Variants of a nanobody designed against Helicase BlpT

The target was Helicase BlpT: MEDKELITNATQLLSELNKSFQSCKQGRADDIRLQELQNTTLQELKKAEKLNNSILIDLEKFYQRTSLLIGLGSLKLNDQARTAWRNYDKFHYEHVKHVLTLYGPVFGF

The starting nanobody, numbered sequentially rather than by an antibody scheme, was: QLQLVESGGGLVQAGGSMRLSCAASRNIANMVLGWHRQAPGKQRELVAKIEGTVTEYADSVKGRFTISRDNTKNTVYLQMNSLKVEDTAVYYCAAFNFSTGRFYWGQGTQVTVSS

Predicted structure:
């Protein structure tokens, strides 16, 4: 899969998560945190022409922080948003986490 | 694999105190640690979490409960003061590994607060 296609897929998956999240967010602290993560990450993807290390790191940060909010936080997602997250999670494992681990340990952000 | 084992639960009268412990089978220094609880007929809810030295609490326990960790003993604690009947629940220790994205849960310990 070429870099441009990967950036397009990541953008589509994150946009779908953001869209579905709008229908269930309630302005709680974790909702604000997730909204800020999504906004920052989508902004970086819009500027990207290549899937370079900077973009991979941005996507990994988004993944780690969002995983934390969903798993150990107070974030409440409806079924649509959970499905969108699962779809991104699969993409992330295959095209971001896997690639990063080829170059060494992945540290927490 | 990381194993988490809770201890310290039991029966306590309202107004009393109790300390829960969670022993981890390996190093927890790079993890977010937390306590969740599930009361009968209710959804599991966050009680407290700790990332490094930064703590967060559910509004219902703020000022009464304190989370802490001892990385040298691979242990996380929940000090519960001024206990109320509504604190009755199974309490679960949890950990999140940033690098792998994996969550780990203990089997839970029952806390029962009687009036």
């Amino acid at each position: 899969m070429e870099d441009k296609e990967l950036i397009t897929n990541a953008t589509q998956l994150l946009s779908e998560l953001n869209k579905s999240f709008q229908s269930c967010k309630q302005g709680r602290a974790d909702d604000i945190r997730l909204q800020e993560l999504q906004n920052t990450t989508l902004q970086e993807l819009k500027k990207a022409e290549k899937l370079n290390n900077s973009i991979l790191i941005d996507l990994e940060k988004f993944y780690q922080r969002t995983s934390l909010l969903i798993g150990l936080g107070s974030l409440k997602l409806n079924d649509q948003a959970r499905t969108a997250w699962r779809n991104y999670d699969k993409f992330h494992y295959e095209h971001v986490k896997h690639v990063l681990t080829l170059y060494g340990p992945v540290f927490g952000f | 694999q990381l194993q988490l084992v809770e201890s310290g639960g039991g029966l306590v009268q309202a107004g009393g105190s109790m300390r829960l412990s969670c022993a981890a089978s390996r190093n927890i220094a790079n993890m977010v640690l937390g306590w969740h609880r599930q009361a009968p007929g209710k959804q599991r809810e966050l009680v407290a979490k700790i990332e490094g030295t930064v703590t967060e609490y559910a509004d219902s326990v703020k000022g009464r409960f304190t989370i802490s960790r001892d990385n040298t003993k691979n242990t996380v604690y929940l000090q519960m003061n001024s206990l109320k009947v509504e604190d009755t629940a199974v309490y679960y220790c949890a950990a999140f590994n940033f690098s792998t994205g994996r969550f780990y849960w203990g089997q839970g310990t029952q806390v029962t607060v009687s009036s």

All structures, and all effects on binding, were computed rather than measured.

The first mutant carried F98→S in the binder's CDR3, and the modelled interface deteriorated sharply. F98 had rested against target Q64, R65, L68 and G108, with a backbone hydrogen bond to Q64. The mutant could not be placed reliably, probably because serine is too small to cover that surface.

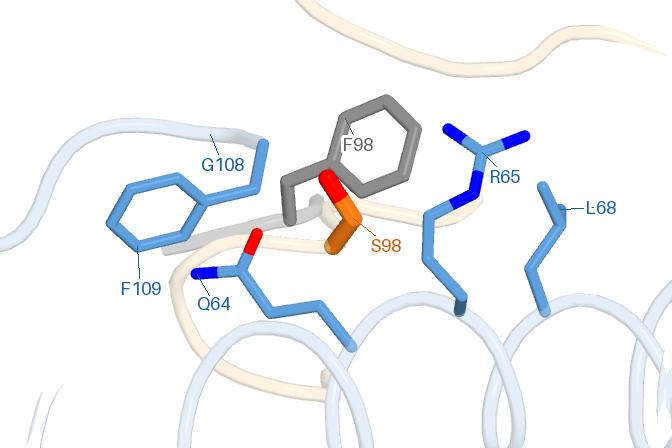
F98→S overlaid on the earlier pose near target Q64, R65, L68 and G108, with the old side chain gray, the new one orange and target residues blue. Throughout, dashed lines are the polar contacts of just the one model drawn; the description keeps to bonds found in a majority of the models.

Pairing F96→S with F98→Y in CDR3 also caused a large deterioration. Binder F96 had lain against target S67, L68 and L72, and no dependable binding geometry remained. Either the loss of that ring or the added hydroxyl at position 98 could have been responsible.

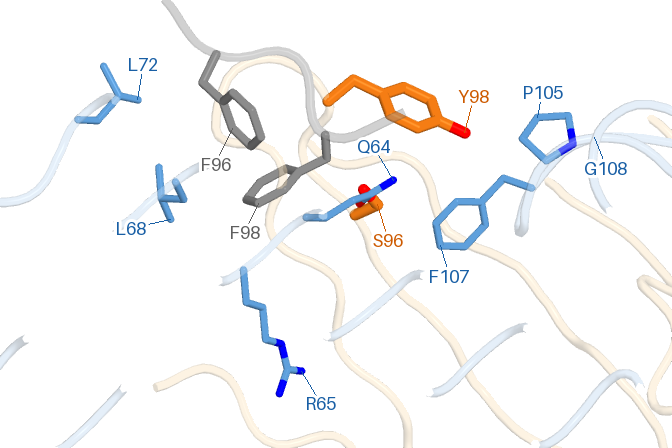
F96→S and F98→Y with target Q64, R65, L68 and L72.

With S99→Y in CDR3, the modelled interface held steady, and the swap was not kept. The serine's hydrogen bonds to target K97 and the V106 backbone gave way to packing against V106 and F107, while binder F98 lost its hydrogen bond to target Q64. The gains and losses appeared to cancel.

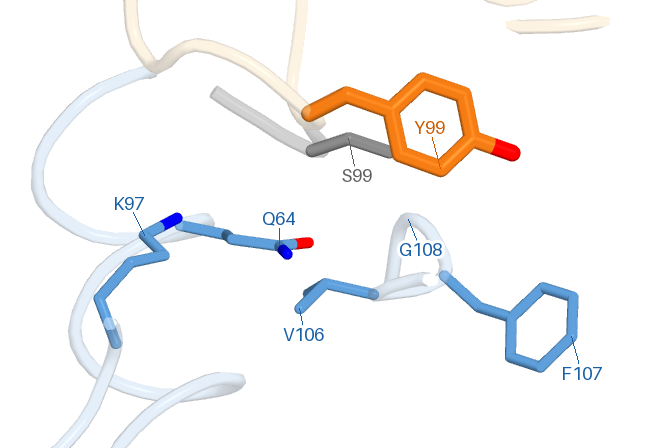
S99→Y with target Q64, K97, V106 and F107.

E56→D in CDR2 together with T100→Y in CDR3 left the interface about level, and neither was retained. The shorter acid preserved the salt bridge to target R33 and no longer sat near the like-charged target D30. Y100 only grazed target P105, where threonine had made no stable contact, and binder F103 gained contact with target L68.

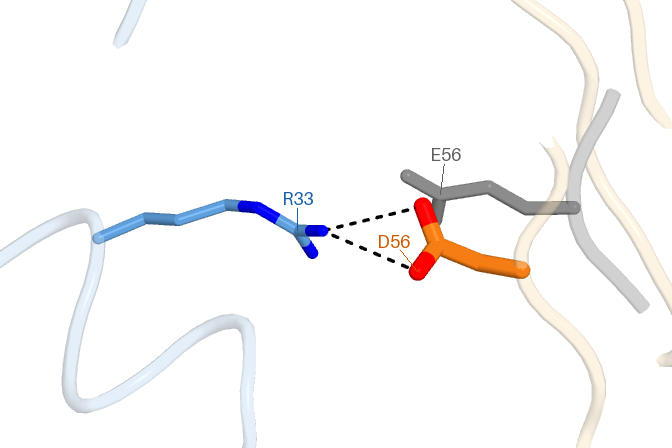
E56→D with target R33.

The CDR2 swap E51→Q made the modelled interface deteriorate severely. E51 had formed a salt bridge with target R65, and the mutant's placement was uncertain. Since glutamine is similar in size but neutral, the charge was probably what mattered.

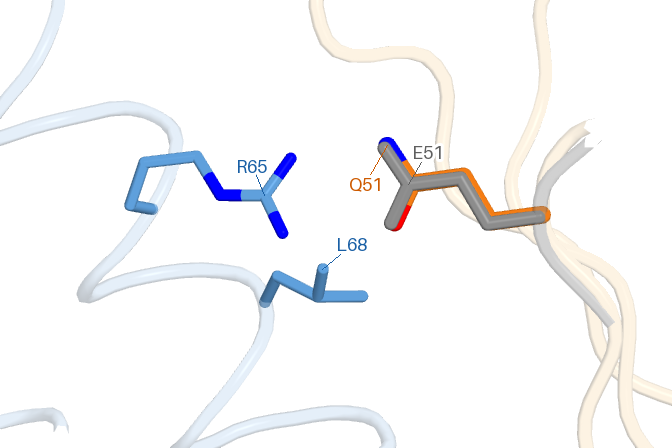
E51→Q overlaid on the earlier pose near target R65 and L68.

G101→A in CDR3 improved the modelled interface greatly. Glycine had made no stable contact, whereas alanine set its methyl group against target Y63. Binder S99 also exchanged its hydrogen bond to target V106 for contact with F107. The added nonpolar contact, and perhaps a stiffer loop, could explain the gain. This mutant became the working design.

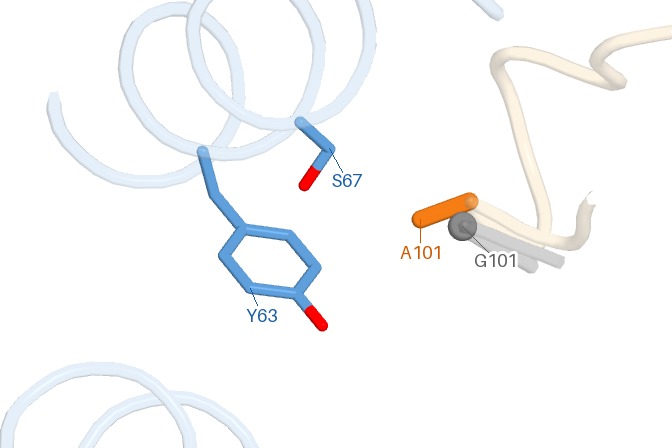
G101→A with target Y63 and S67.

When F96→L and F103→L were combined in CDR3, a steep deterioration followed. The two rings had together covered target S67, L68, G71 and L72, and the leucines yielded no trustworthy complex. Hydrophobic character alone seemed insufficient at one or both positions.

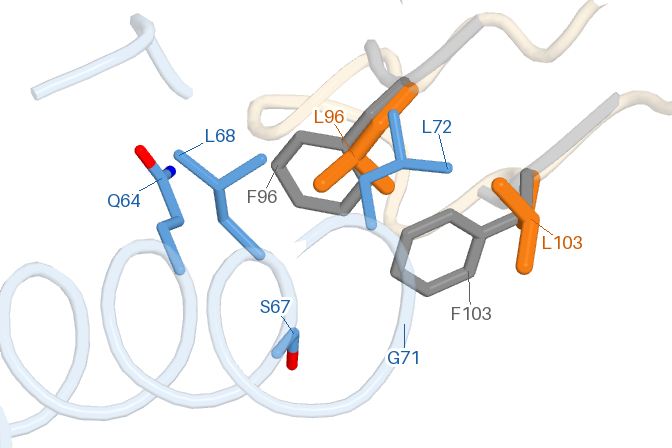
F96→L and F103→L overlaid on the earlier pose near target S67, L68, G71 and L72.

A95→Y, near the start of CDR3, made the interface deteriorate markedly. Both residues merely brushed target L72. Binder V32 and F96 gained contacts with target L72 and Q64, respectively, but binder W105 lost target L72 and binder S99 lost target F107. The bulky ring may have disturbed its neighbours while adding little itself.

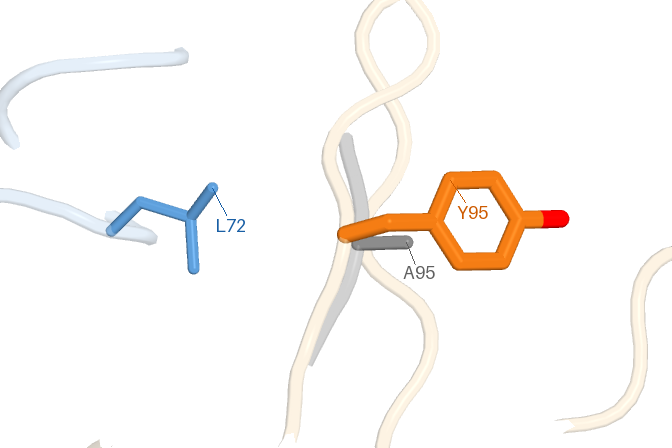
A95→Y with target L72.

The modelled interface deteriorated with S99→T. Threonine kept the backbone hydrogen bond to target K97 but leaned on target V106 instead of F107. Its branched side chain may have suited this part of the loop less well.

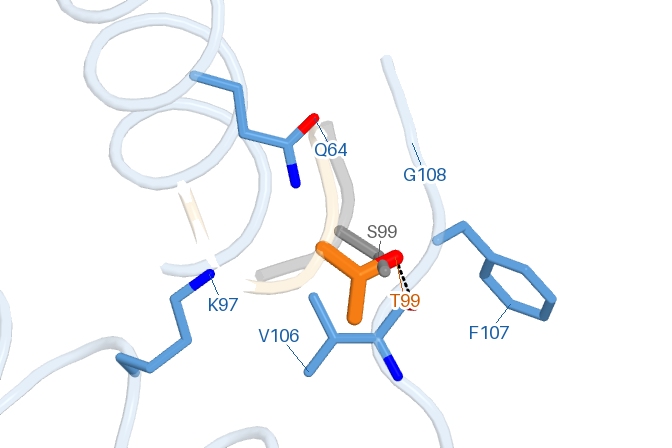
S99→T with target K97, V106 and F107.

F98→V brought a large deterioration. Of the phenylalanine's target partners, valine reached only Q64, and without the backbone hydrogen bond. The nanobody shifted, and its F96 parted from target L72, suggesting that the ring at position 98 helped position the whole binder.

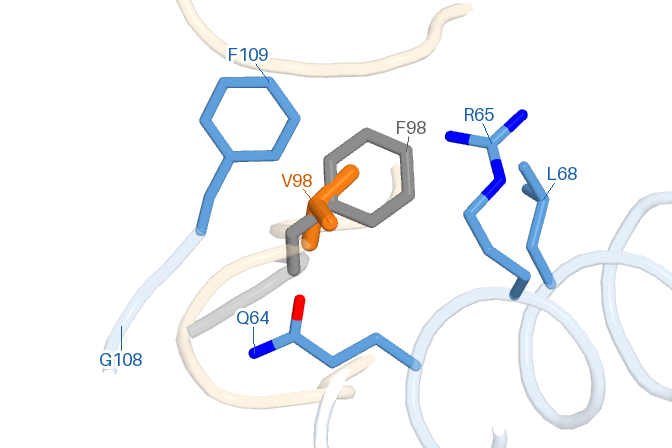
F98→V with target Q64, R65, L68 and G108.

With F98→W, the interface again deteriorated sharply. No reliable arrangement replaced the fit against target Q64, R65, L68 and G108. As both smaller and larger residues had fared badly, the site appeared to favor the particular shape of phenylalanine.

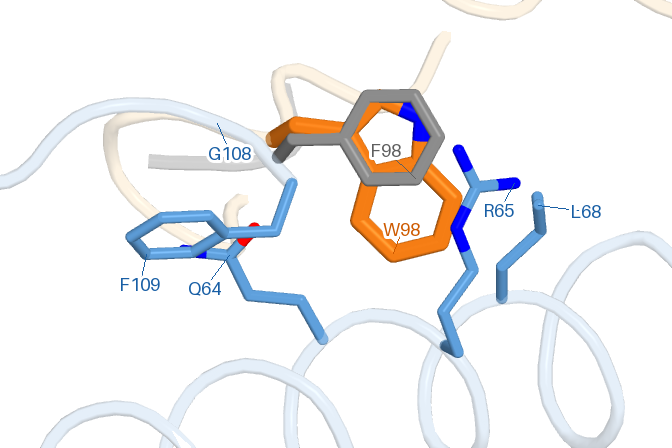
F98→W overlaid on the earlier pose near target Q64, R65, L68 and G108.

In the E51→F mutant, the modelled interface deteriorated greatly. The swap removed the acid that had paired with target R65, and the binder could not be positioned with confidence. A nonpolar ring was apparently no substitute for the negative charge.

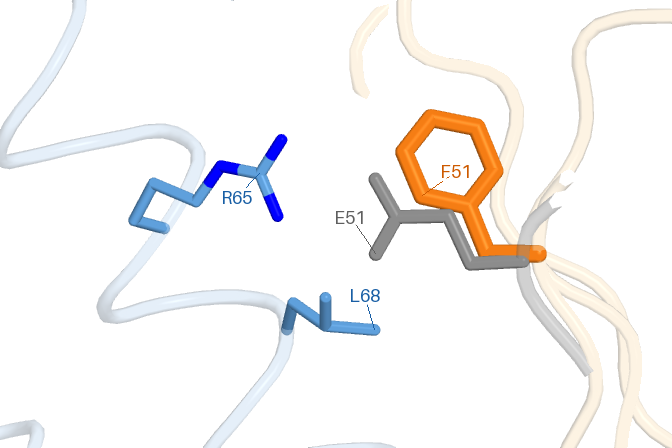
E51→F overlaid on the earlier pose near target R65 and L68.

S99→R led to a deterioration. Arginine retained the backbone hydrogen bond to target K97 and the contact with F107, and it also reached V106, so the contacts did not explain the result.

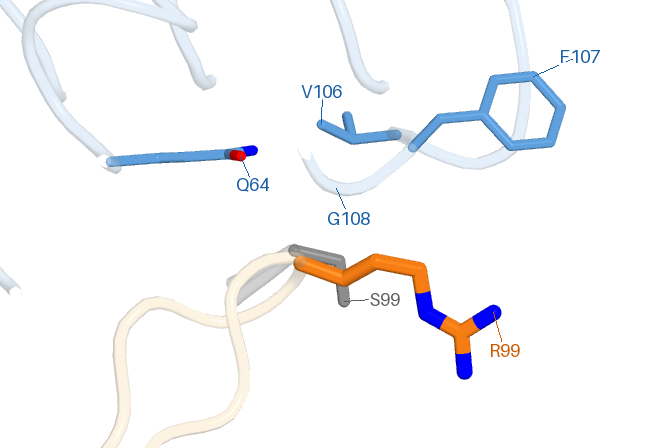
S99→R with target Q64, V106, F107 and G108.

Combining M31→D in CDR1 with S99→R made the interface deteriorate severely. Neither residue at position 31 engaged the target consistently, while R99 made the same contacts as in the single mutant plus a hydrogen bond to the target V106 backbone. Because S99→R alone had cost less, M31→D probably added to the loss, though no direct contact showed how.

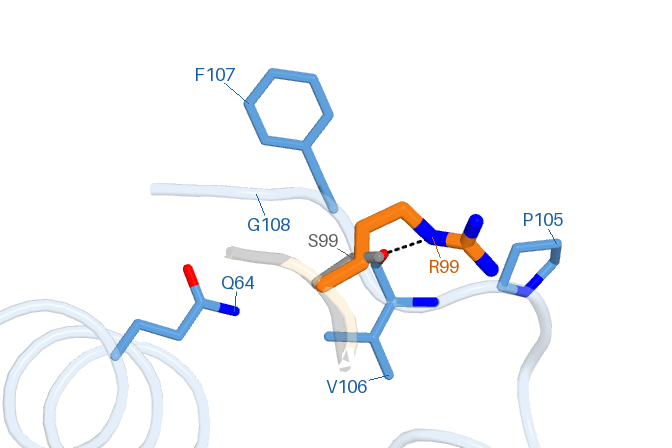
S99→R in the double mutant, with target P105, V106 and F107.

The CDR2 swaps K49→R and T55→P together improved the modelled interface. Like the lysine, R49 lay near the positive target R33, but it added a salt bridge to target D30 and a hydrogen bond to the target L72 backbone. Binder H36 lost its own bond to that backbone, and binder E56 was no longer close to target D30. Position 55 made no lasting contact before or after. Arginine's new bonds offered a plausible explanation, although an effect of proline on loop shape could not be excluded. Both swaps entered the working design.

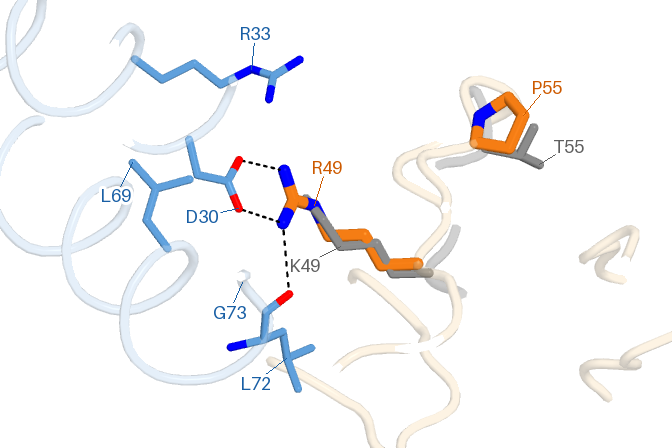
K49→R and T55→P with target D30, R33 and L72.

An improvement followed F103→T in CDR3, and the swap was carried forward. The ring had touched target S67, G71 and L72, whereas threonine met only G71. Target L72 gained contacts with binder V32 and R49 and lost one with binder W105, while binder E56 returned to the vicinity of target D30. The smaller residue may have let the nanobody settle more favorably around that leucine.

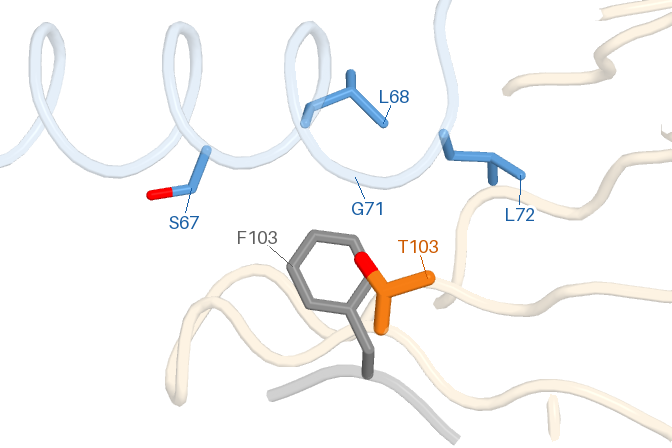
F103→T with target S67, G71 and L72.

With R49→Y in CDR2 and A95→K in CDR3, the modelled interface deteriorated. Y49 lay against target L72 and G73 and hydrogen-bonded to D30, but lacked arginine's salt bridge and its bond to the L72 backbone. K95 lost alanine's faint contact with target L72. Binder H36 and S99 regained hydrogen bonds to the target backbone, and binder L46 reached target S74. The lost charge pair may have outweighed these gains, but neither swap was tested alone.

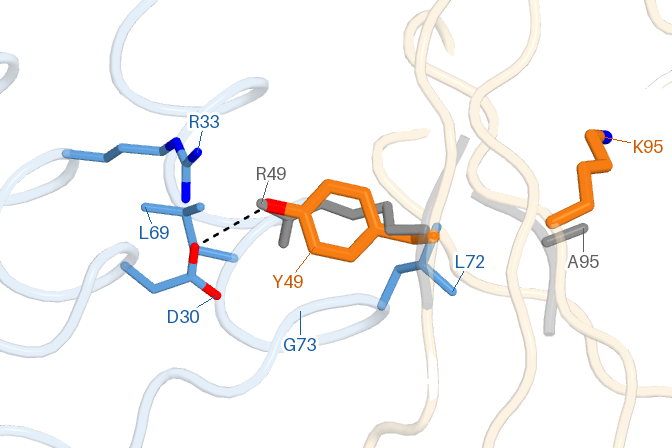
R49→Y and A95→K with target D30, R33, L72 and G73.

The best design overall carried K49→R, T55→P, G101→A and F103→T. Its interface was modelled with confidence and was greatly improved over the start.

Its sequence was: QLQLVESGGGLVQAGGSMRLSCAASRNIANMVLGWHRQAPGKQRELVARIEGTVPEYADSVKGRFTISRDNTKNTVYLQMNSLKVEDTAVYYCAAFNFSTARTYWGQGTQVTVSS

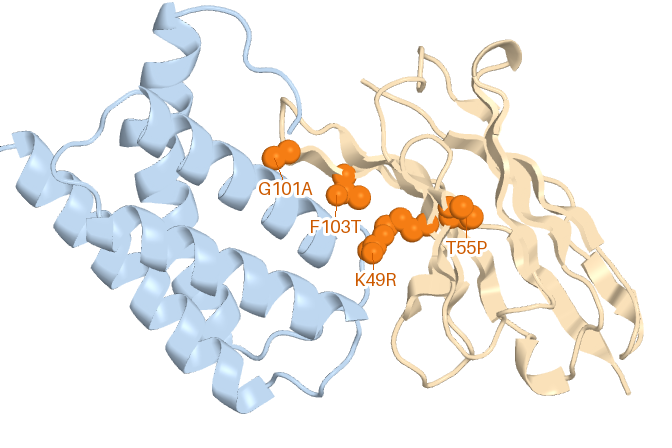
The final complex, with the target pale blue, the binder pale orange and the side chains that differ from the start as orange spheres.

Taken together, the predictions favored a nonpolar centre over target L68 and L72. Binder F98 fitted against target Q64, R65, L68 and G108, and binder F96 against target S67, L68 and L72, with binder V32, H36 and A94 also gathered around L72. Nearby, small side chains were preferred: alanine at 101 against target Y63, threonine at 103 against target G71, and serine at 99, whose backbone bonded to target K97. Complementary charges from CDR2 completed the site, with E51 opposite target R65, an acid at 56 opposite target R33, and R49, introduced together with P55, opposite target D30.

The predictions disfavored changing the size of binder F98, removing the charge at 51 and placing tyrosine at 95, and more moderately threonine or arginine at 99. Replacing F96 or putting aspartate at 31 also appeared costly, although that evidence came only from double mutants.